Variants of a minibinder against a Bacillales TIGR01741 family protein

Target, a TIGR01741 family protein from Bacillales, possibly a single domain: MKTEKMEELYGMIANYLNSIIPVGWKEVYLYAEIDDFSNETFFYFYPNDSSEPIYSLEVSKIYNLDKNQYMEKLFKLNDYVEKLREEFKNNNQPLWSNLTFELTSSGKFNIDYDYTDLDNCDYDDYERHVIWKYKKLNTLPDENNEFDKEIIEKYKKKR

Starting binder: MIDIKKLWLPSLEGAYMEILHKVTEASDDMLEEIEELREKLKKEHGVEDLIYYNGKLYVLFDPN

A model of the two together, with the target as the first chain:
């Protein structure tokens, strides 16, 4: 499904991500899990001069930004992404449980909606974050992070 | 009245990353109730902060 409102929301999300990130960047990967009651939205981005992605919740610390002002930007991003789901609901479409939004610095984007029933999923929300990062960013957990490594090993066995 | 038992809270067991999660909605006339909920979540559920912004409540978990 595509509507004029959805196209506007995609542009608003892309522009807002660009405004949040305080340095030059080449790629952004956003993940959101949303239901009727809750919304967890985060992103990772690749700075122009780095092969290592930066987690959205670490940005204020890494770049020495005012945490309260930065958190307000994340709240607004959360609202934009939630409005995508509201548009599906308003058009009587099936409701996805999570999405991935990919954006390049050239302005090219891709959005994938996923309809997995997260209430009956083999993974909890933290595990899903770790798995998503592994799959989408082609990154392994830190060598010393045994907890995350076990999550990835569990995921690999079930593929 | 905000019912803590109906809040969906993120999984915090073994978490190594900061988590920011919208957990419900509220209004300006609930500010006293929100303050009480914040203290309870911080004390009893390991939450770093409960933030009210623009009609929404967010839980922040910081493992550090």
């Amino acid at each position: 499904m595509k509507t004029e409102k959805m196209e506007e929301l995609y542009g608003m999300i892309a522009n807002y991500l660009n405004s949040i990130i305080p340095v030059g960047w080449k790629e952004v990967y956003l993940y959101a899990e949303i239901d009727d009651f809750s919304n967890e939205t985060f992103f990772y981005f690749y700075p122009n001069d780095s092969s290592e992605p930066i987690y959205s919740l670490e940005v204020s610390k890494i770049y020495n930004l005012d945490k309260n002002q930065y958190m307000e930007k994340l709240f607004k991003l959360n609202d934009y992404v939630e409005k995508l789901r509201e548009e599906f609901k308003n058009n009587n479409q099936p409701l996805w449980s999570n999405l991935t939004f990919e954006l390049t610095s050239s302005g090219k984007f891709n959005i994938d909606y996923d309809y997995t029933d997260l209430d009956n999923c083999d993974y909890d929300d933290y595990e899903r974050h770790v798995i998503w990062k592994y799959k989408k960013l082609n990154t392994l957990p830190d060598e010393n992070n045994e907890f995350d490594k076990e999550i990835i090993e569990k995921y690999k066995k079930k593929r | 009245m905000i019912d803590i038992k109906k809040l969906w809270l993120p999984s915090l067991e073994g978490a190594y990353m900061e988590i920011l999660h919208k957990v419900t909605e509220a209004s300006d006339d609930m500010l006293e109730e929100i303050e009480e909920l914040r203290e309870k979540l911080k004390k009893e559920h390991g939450v770093e902060d409960l933030i009210y912004y623009n009609g929404k409540l967010y839980v922040l978990f910081d493992p550090n």

All structures and outcomes below are computed predictions, and none has been confirmed by experiment.

1. H21N and L60I edit two binder strands: H21 rests against target S38 and E40, and L60 against target M71. The binder carrying both is predicted to bind far less well than the starting design, which remains the current lead. It has no reliable placement on the target, and the effects of the two edits cannot be separated.

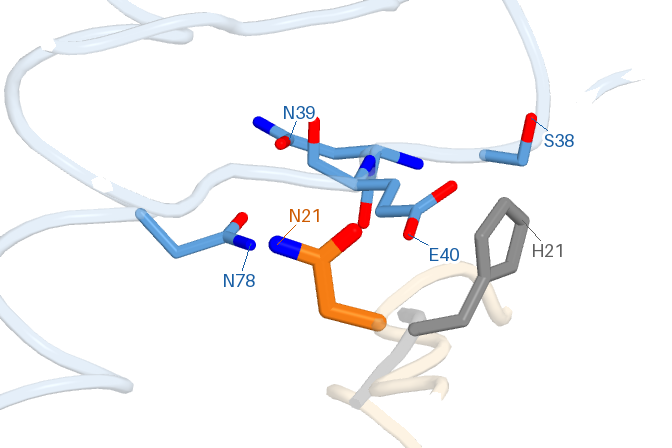
H21N overlaid on the earlier pose near target S38, N39, E40 and N78, with the old side chain gray, the new one orange and target residues blue. Here and below, any dashes link polar atoms that lie close in one sampled model; some don't hold up in repeat predictions, and the text doesn't count them.

2. I51V shortens a second-strand residue lying against target F75, and N54M replaces a loop residue that grazes target D79. This variant is expected to show much weaker binding than the current lead. No dependable bound structure emerges. Thinner hydrophobic cover for F75 may contribute, but neither edit is tested alone.

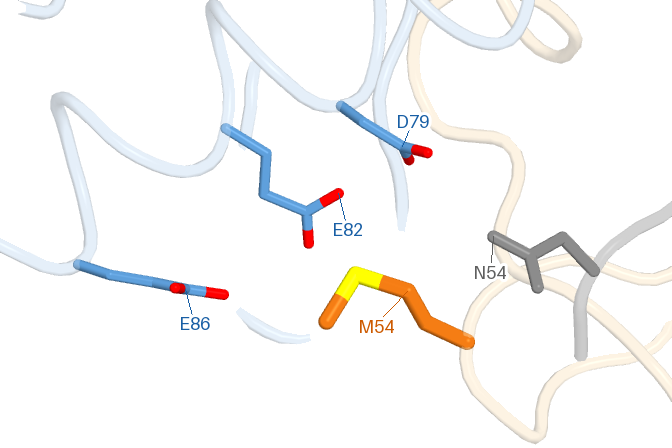
N54M overlaid on the earlier pose near target D79, E82 and E86.

3. K22Y and Y53F come together. First-strand K22 contacts target S38 and N39, pairs with the N39 backbone and forms a salt bridge with target E82; second-strand Y53 lies against target E72 and F75. For this variant, the predicted strength of binding shrinks relative to the current lead. The packing and backbone pairing survive but the salt bridge does not, making the lost charge a plausible, though unisolated, cause.

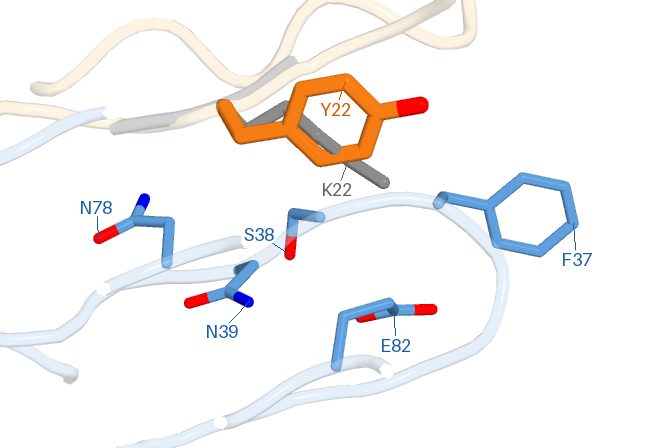
K22Y with target F37, S38, N39, N78 and E82.

4. Y16T replaces a binder loop residue that contacts target F147 and hydrogen-bonds through its backbone to target Y126. The predicted outcome is a loss of affinity against the current lead. T16 makes no consistent contact, and the binder sits differently. Threonine, branched close to the backbone, may disfavor the loop shape that supports the hydrogen bond.

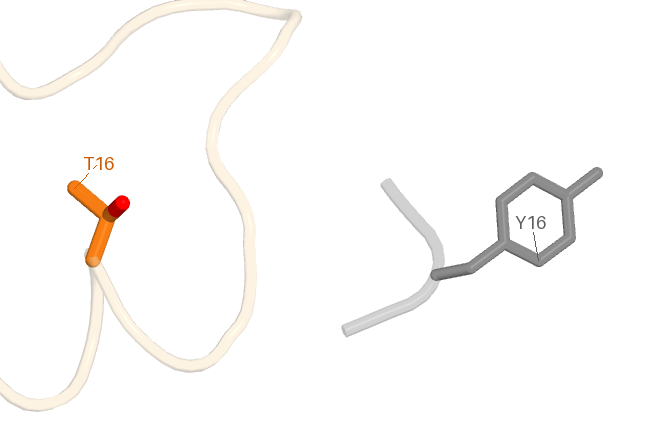
Y16T, with the old binder overlaid on the new pose and no target residue near enough to draw.

5. H21E places an acid where the binder's histidine meets target S38 and E40. The binder carrying it is predicted to underperform the current lead by a wide margin. Its position on the target becomes uncertain, and repulsion from E40 is a likely reason.

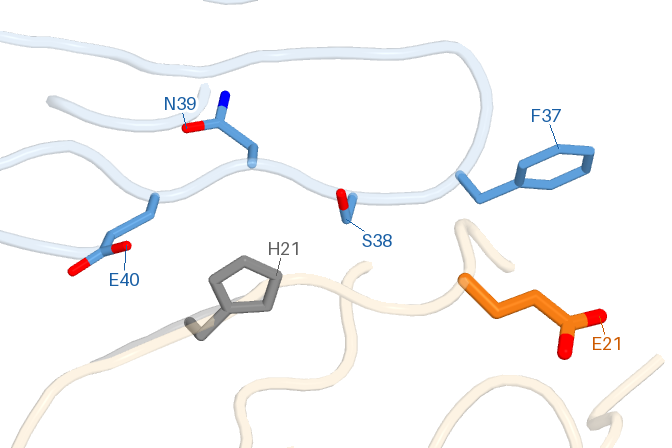
H21E overlaid on the earlier pose near target F37, S38, N39 and E40.

6. A15I enlarges a loop residue touching target Y126, and I19M replaces a first-strand residue that only brushes target E40 and L57. This variant is expected to bind more strongly than the current lead, and both edits are carried forward. I15 and M19 both contact Y126, suggesting better burial of its ring. Binder W8 and H21 gain hydrogen bonds to target D125 and E40, respectively, while H21 leaves target S38.

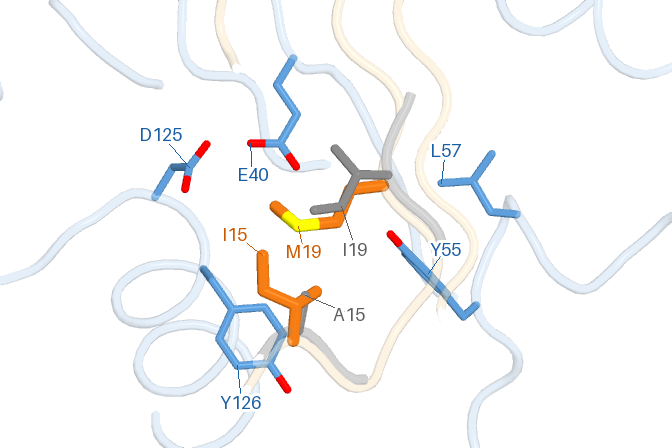
I19M and A15I with target E40, Y55, L57, D125 and Y126.

7. I15A restores alanine where the binder's isoleucine meets target Y126, leaving M19 in place. The modelled strength of binding falls below that of the current lead, so I15 stays. A15 only skims target Y126 and F147, and binder E18 loses its salt bridge to target K67. This isolates a benefit of isoleucine, probably its longer hydrophobic reach.

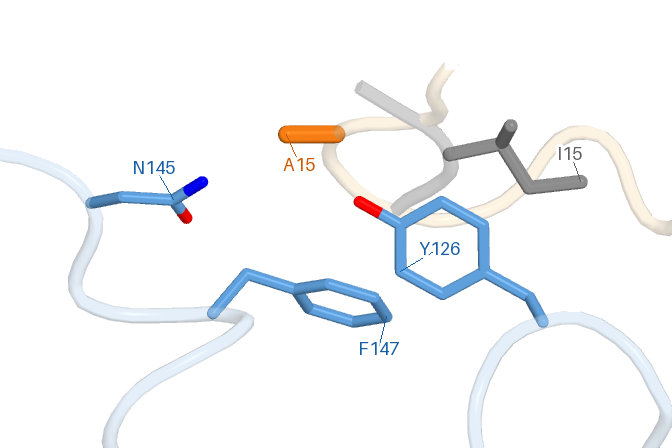
I15A with target Y126, N145 and F147.

8. K6L and M17L alter two binder loop residues: K6 has no consistent partner, whereas M17 nestles among target Y55, Y126 and H129. The predicted outcome is a large loss of affinity against the current lead. The complex cannot be modelled with confidence. Branched leucine may fit these rings less well than flexible methionine, although K6L could also contribute.

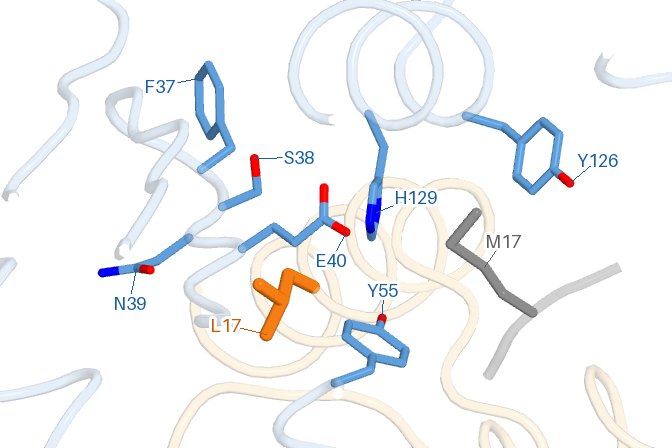
M17L overlaid on the earlier pose near target residues including Y55, Y126 and H129.

9. M19H and L20W edit first-strand neighbors. M19 touches target Y126, and L20 sits on the helical patch of target L57, M71, L74 and F75. The binder carrying both is predicted to fall far short of the current lead. H19 makes only glancing contacts, while W20 keeps the patch and also reaches target E40, T41 and N78. Binder K56 gains a salt bridge to target E82, and binder W8 loses its hydrogen bond to target D125. The bulky indole may shift the interface, or the more polar H19 may suit it poorly.

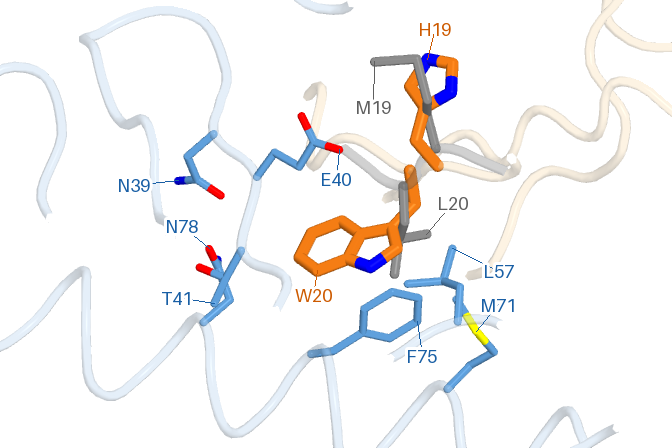
L20W and M19H with target residues including E40, T41, L57, M71, F75 and N78.

10. E18L and K22H replace two charged binder residues. Loop residue E18 contacts target L57, bonds through its backbone to target Y55 and pairs with target K67; K22 engages target N39 and E82. Computed binding strength drops sharply from that of the current lead. The binder adopts another pose, with L18 against target S38 and E40 and H22 lacking a stable partner. The two salt bridges may normally help hold it in register.

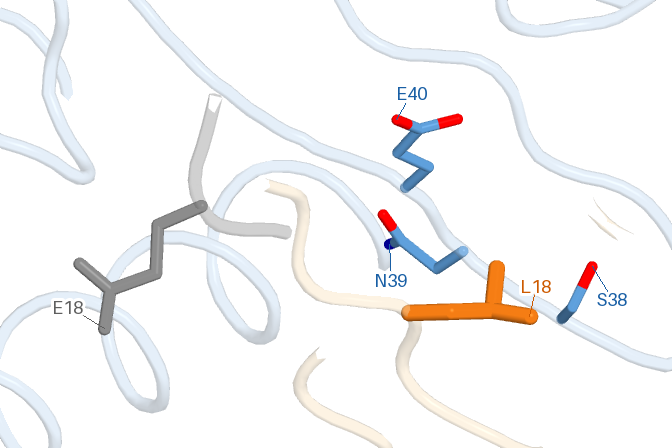
E18L near target S38, N39 and E40, with the old binder overlaid on the new pose.

11. K22R changes the binder lysine that engages target N39 and E82, and Y58F removes the hydroxyl from a third-strand ring lying against target F75. Predicted binding shrinks greatly relative to the current lead. No trustworthy pose is found, so contacts cannot explain why two conservative edits cost so much.

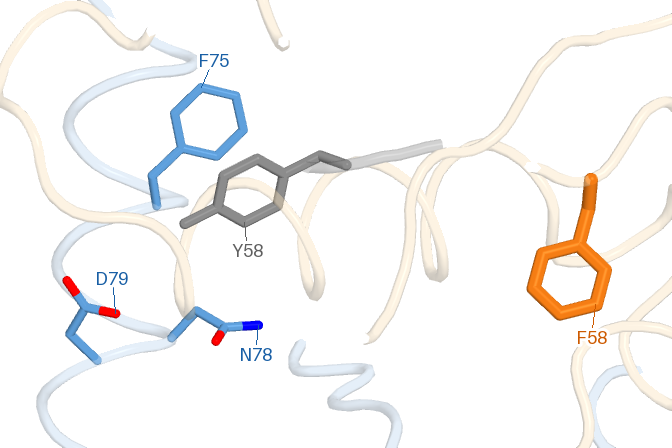
Y58F overlaid on the earlier pose near target F75, N78 and D79.

12. K6R alters a loop residue with no regular contact, and L20I reshapes the side chain on target L57, M71, L74 and F75. The predicted outcome is much lower affinity than the current lead. R6 reaches target F37, but I20 no longer touches L74, and binder W8 loses its hydrogen bond to target D125. Leucine's shape may suit this patch better than isoleucine's or tryptophan's, though neither replacement is tested alone.

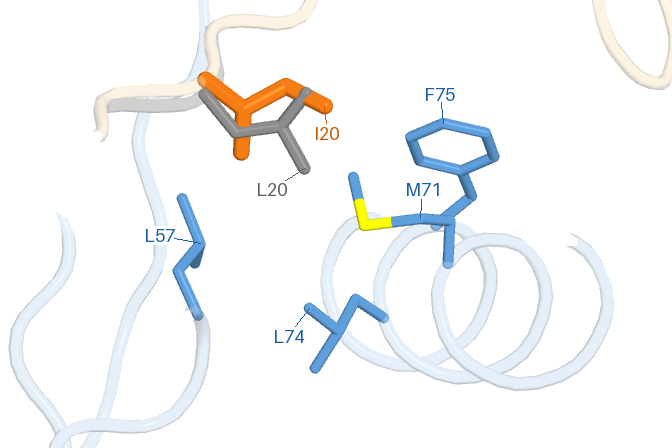
L20I with target L57, M71, L74 and F75.

13. W8K and H21K replace residues that contact and hydrogen-bond to target D125 and E40, respectively. The binder carrying both is predicted to outperform the current lead, and takes its place. K8 forms salt bridges with target D35 and D119 and touches target S38, while K21 stays against E40 and pairs with D125. Binder S11 gains hydrogen bonds to target D124 and D125, and binder Y16 loses its backbone bond to target Y126. Positive charge probably suits this acidic surface, consistent with H21E, but the credit cannot be divided between the lysines.

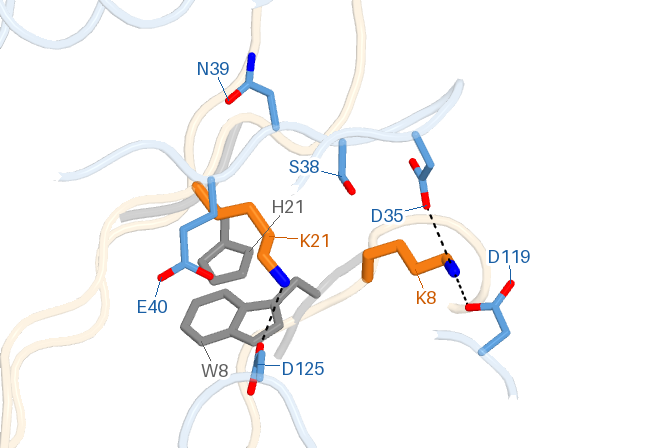
H21K and W8K with target D35, S38, N39, E40, D119 and D125.

14. M19I restores the starting residue where methionine now contacts target D125 and Y126. This variant is expected to show stronger binding than the current lead and is carried forward. I19 only brushes the target, so its own contacts do not explain the gain. Binder S11 adds a hydrogen bond to D125, and binder I51 replaces L20 against target M71, while binder K8 and S11 lose packing against target S38 and D124, respectively. Isoleucine's preference for strands may help the interface settle.

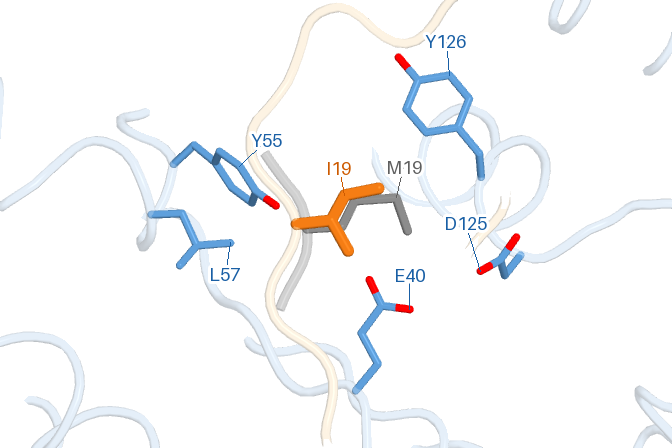
M19I with target E40, Y55, L57, D125 and Y126.

15. Y16G removes a loop side chain that now rests on target N145. The predicted strength of binding persists at about the level of the current lead, which is retained with Y16. G16 grazes target Y126, and binder S11 loses its hydrogen bond to target D124. The ring appears dispensable here; the contrast with Y16T may reflect threonine's backbone preferences or the different parent design.

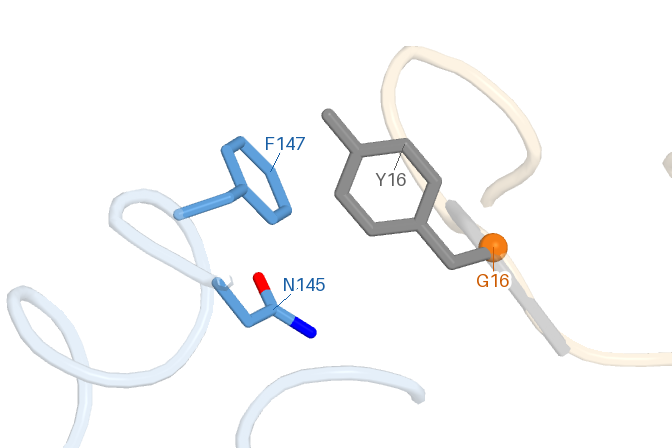
Y16G with target N145 and F147.

16. G14S and Y16G edit the same binder loop, where G14 lightly touches target F147 and Y16 contacts target N145. The predicted outcome is a steep loss of affinity against the current lead. The binder cannot be placed reliably. Because Y16G alone is tolerated, G14S is implicated, by itself or in combination, perhaps because the loop needs a backbone conformation that favors glycine.

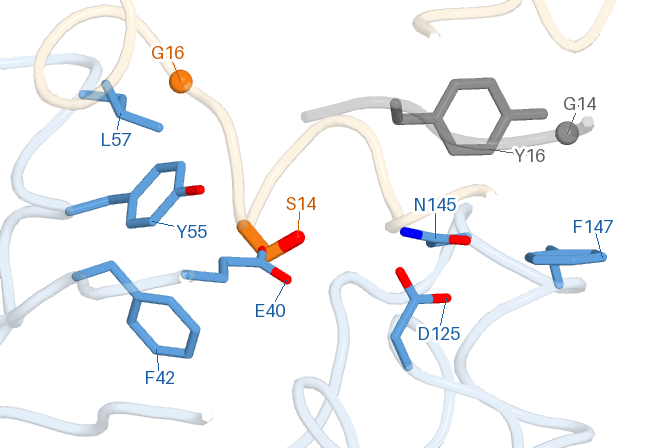
Y16G and G14S overlaid on the earlier pose near target residues including D125, N145 and F147.

17. S11I replaces the loop serine that hydrogen-bonds to target D124 and D125, and N64D changes the binder's terminal residue, which skims target K61. The binder carrying both is predicted to bind far more weakly than the current lead. Its bound arrangement is uncertain. Exchanging a hydroxyl for a hydrophobic group beside two aspartates seems the likelier cause, but N64D is not excluded.

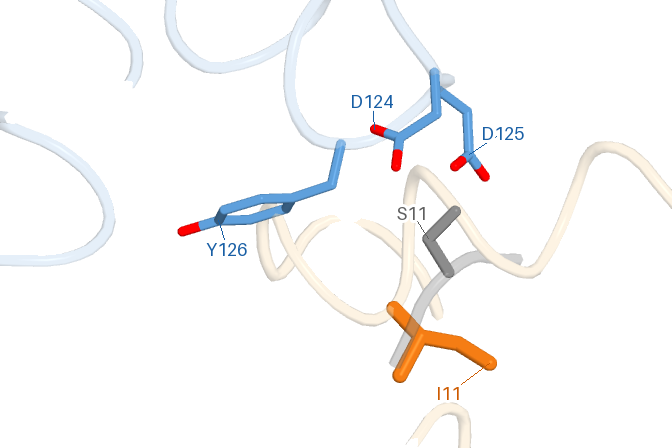
S11I overlaid on the earlier pose near target D124, D125 and Y126.

The best design overall is variant 14, which differs from the start by W8K, A15I and H21K. It is predicted to bind far better than the start, with a confidently modelled interface.

Final sequence: MIDIKKLKLPSLEGIYMEILKKVTEASDDMLEEIEELREKLKKEHGVEDLIYYNGKLYVLFDPN

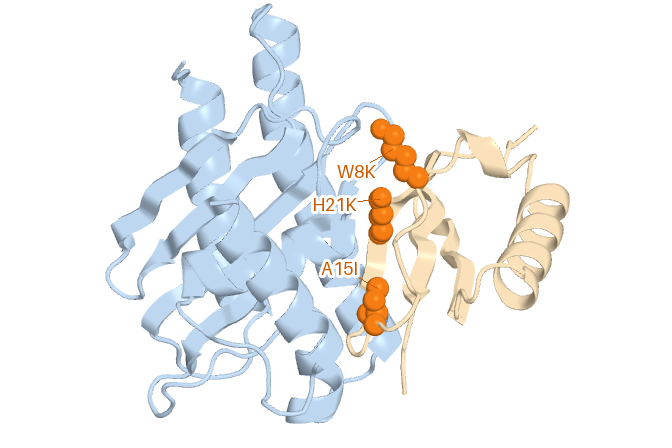
The whole final complex, with the target pale blue, the binder pale orange and side chains that differ from the start as orange spheres.

The predictions favor a binder that covers two hydrophobic areas of the target. Binder I15 reaches target Y126, and flexible M17 fits among target Y55, Y126 and H129. On the helical face around target L57, M71, L74 and F75, the binder supplies aliphatic L20, I51 and L60 and aromatic Y53 and Y58.

Around these areas, the predictions favor complementary polar groups. Binder K8 pairs with target D35 and D119, and the small hydroxyl of binder S11 serves target D124 and D125. Binder K21 lies against target E40, although its salt bridge to D125 is not evident in the final model. Binder K22 joins the target N39 backbone and pairs with target E82, binder K56 pairs with target D79, and binder E18 and D62 meet target K67. Binder position 19 does better with isoleucine than methionine despite little contact, and position 16 can do without its ring in the final design.

Single edits argue against an acid at binder position 21, alanine at 15 and threonine at 16. Paired edits suggest, less firmly, avoiding replacement of binder S11 or G14, loss of charge at E18 or K22, and even similar-sized substitutes for M17 and L20.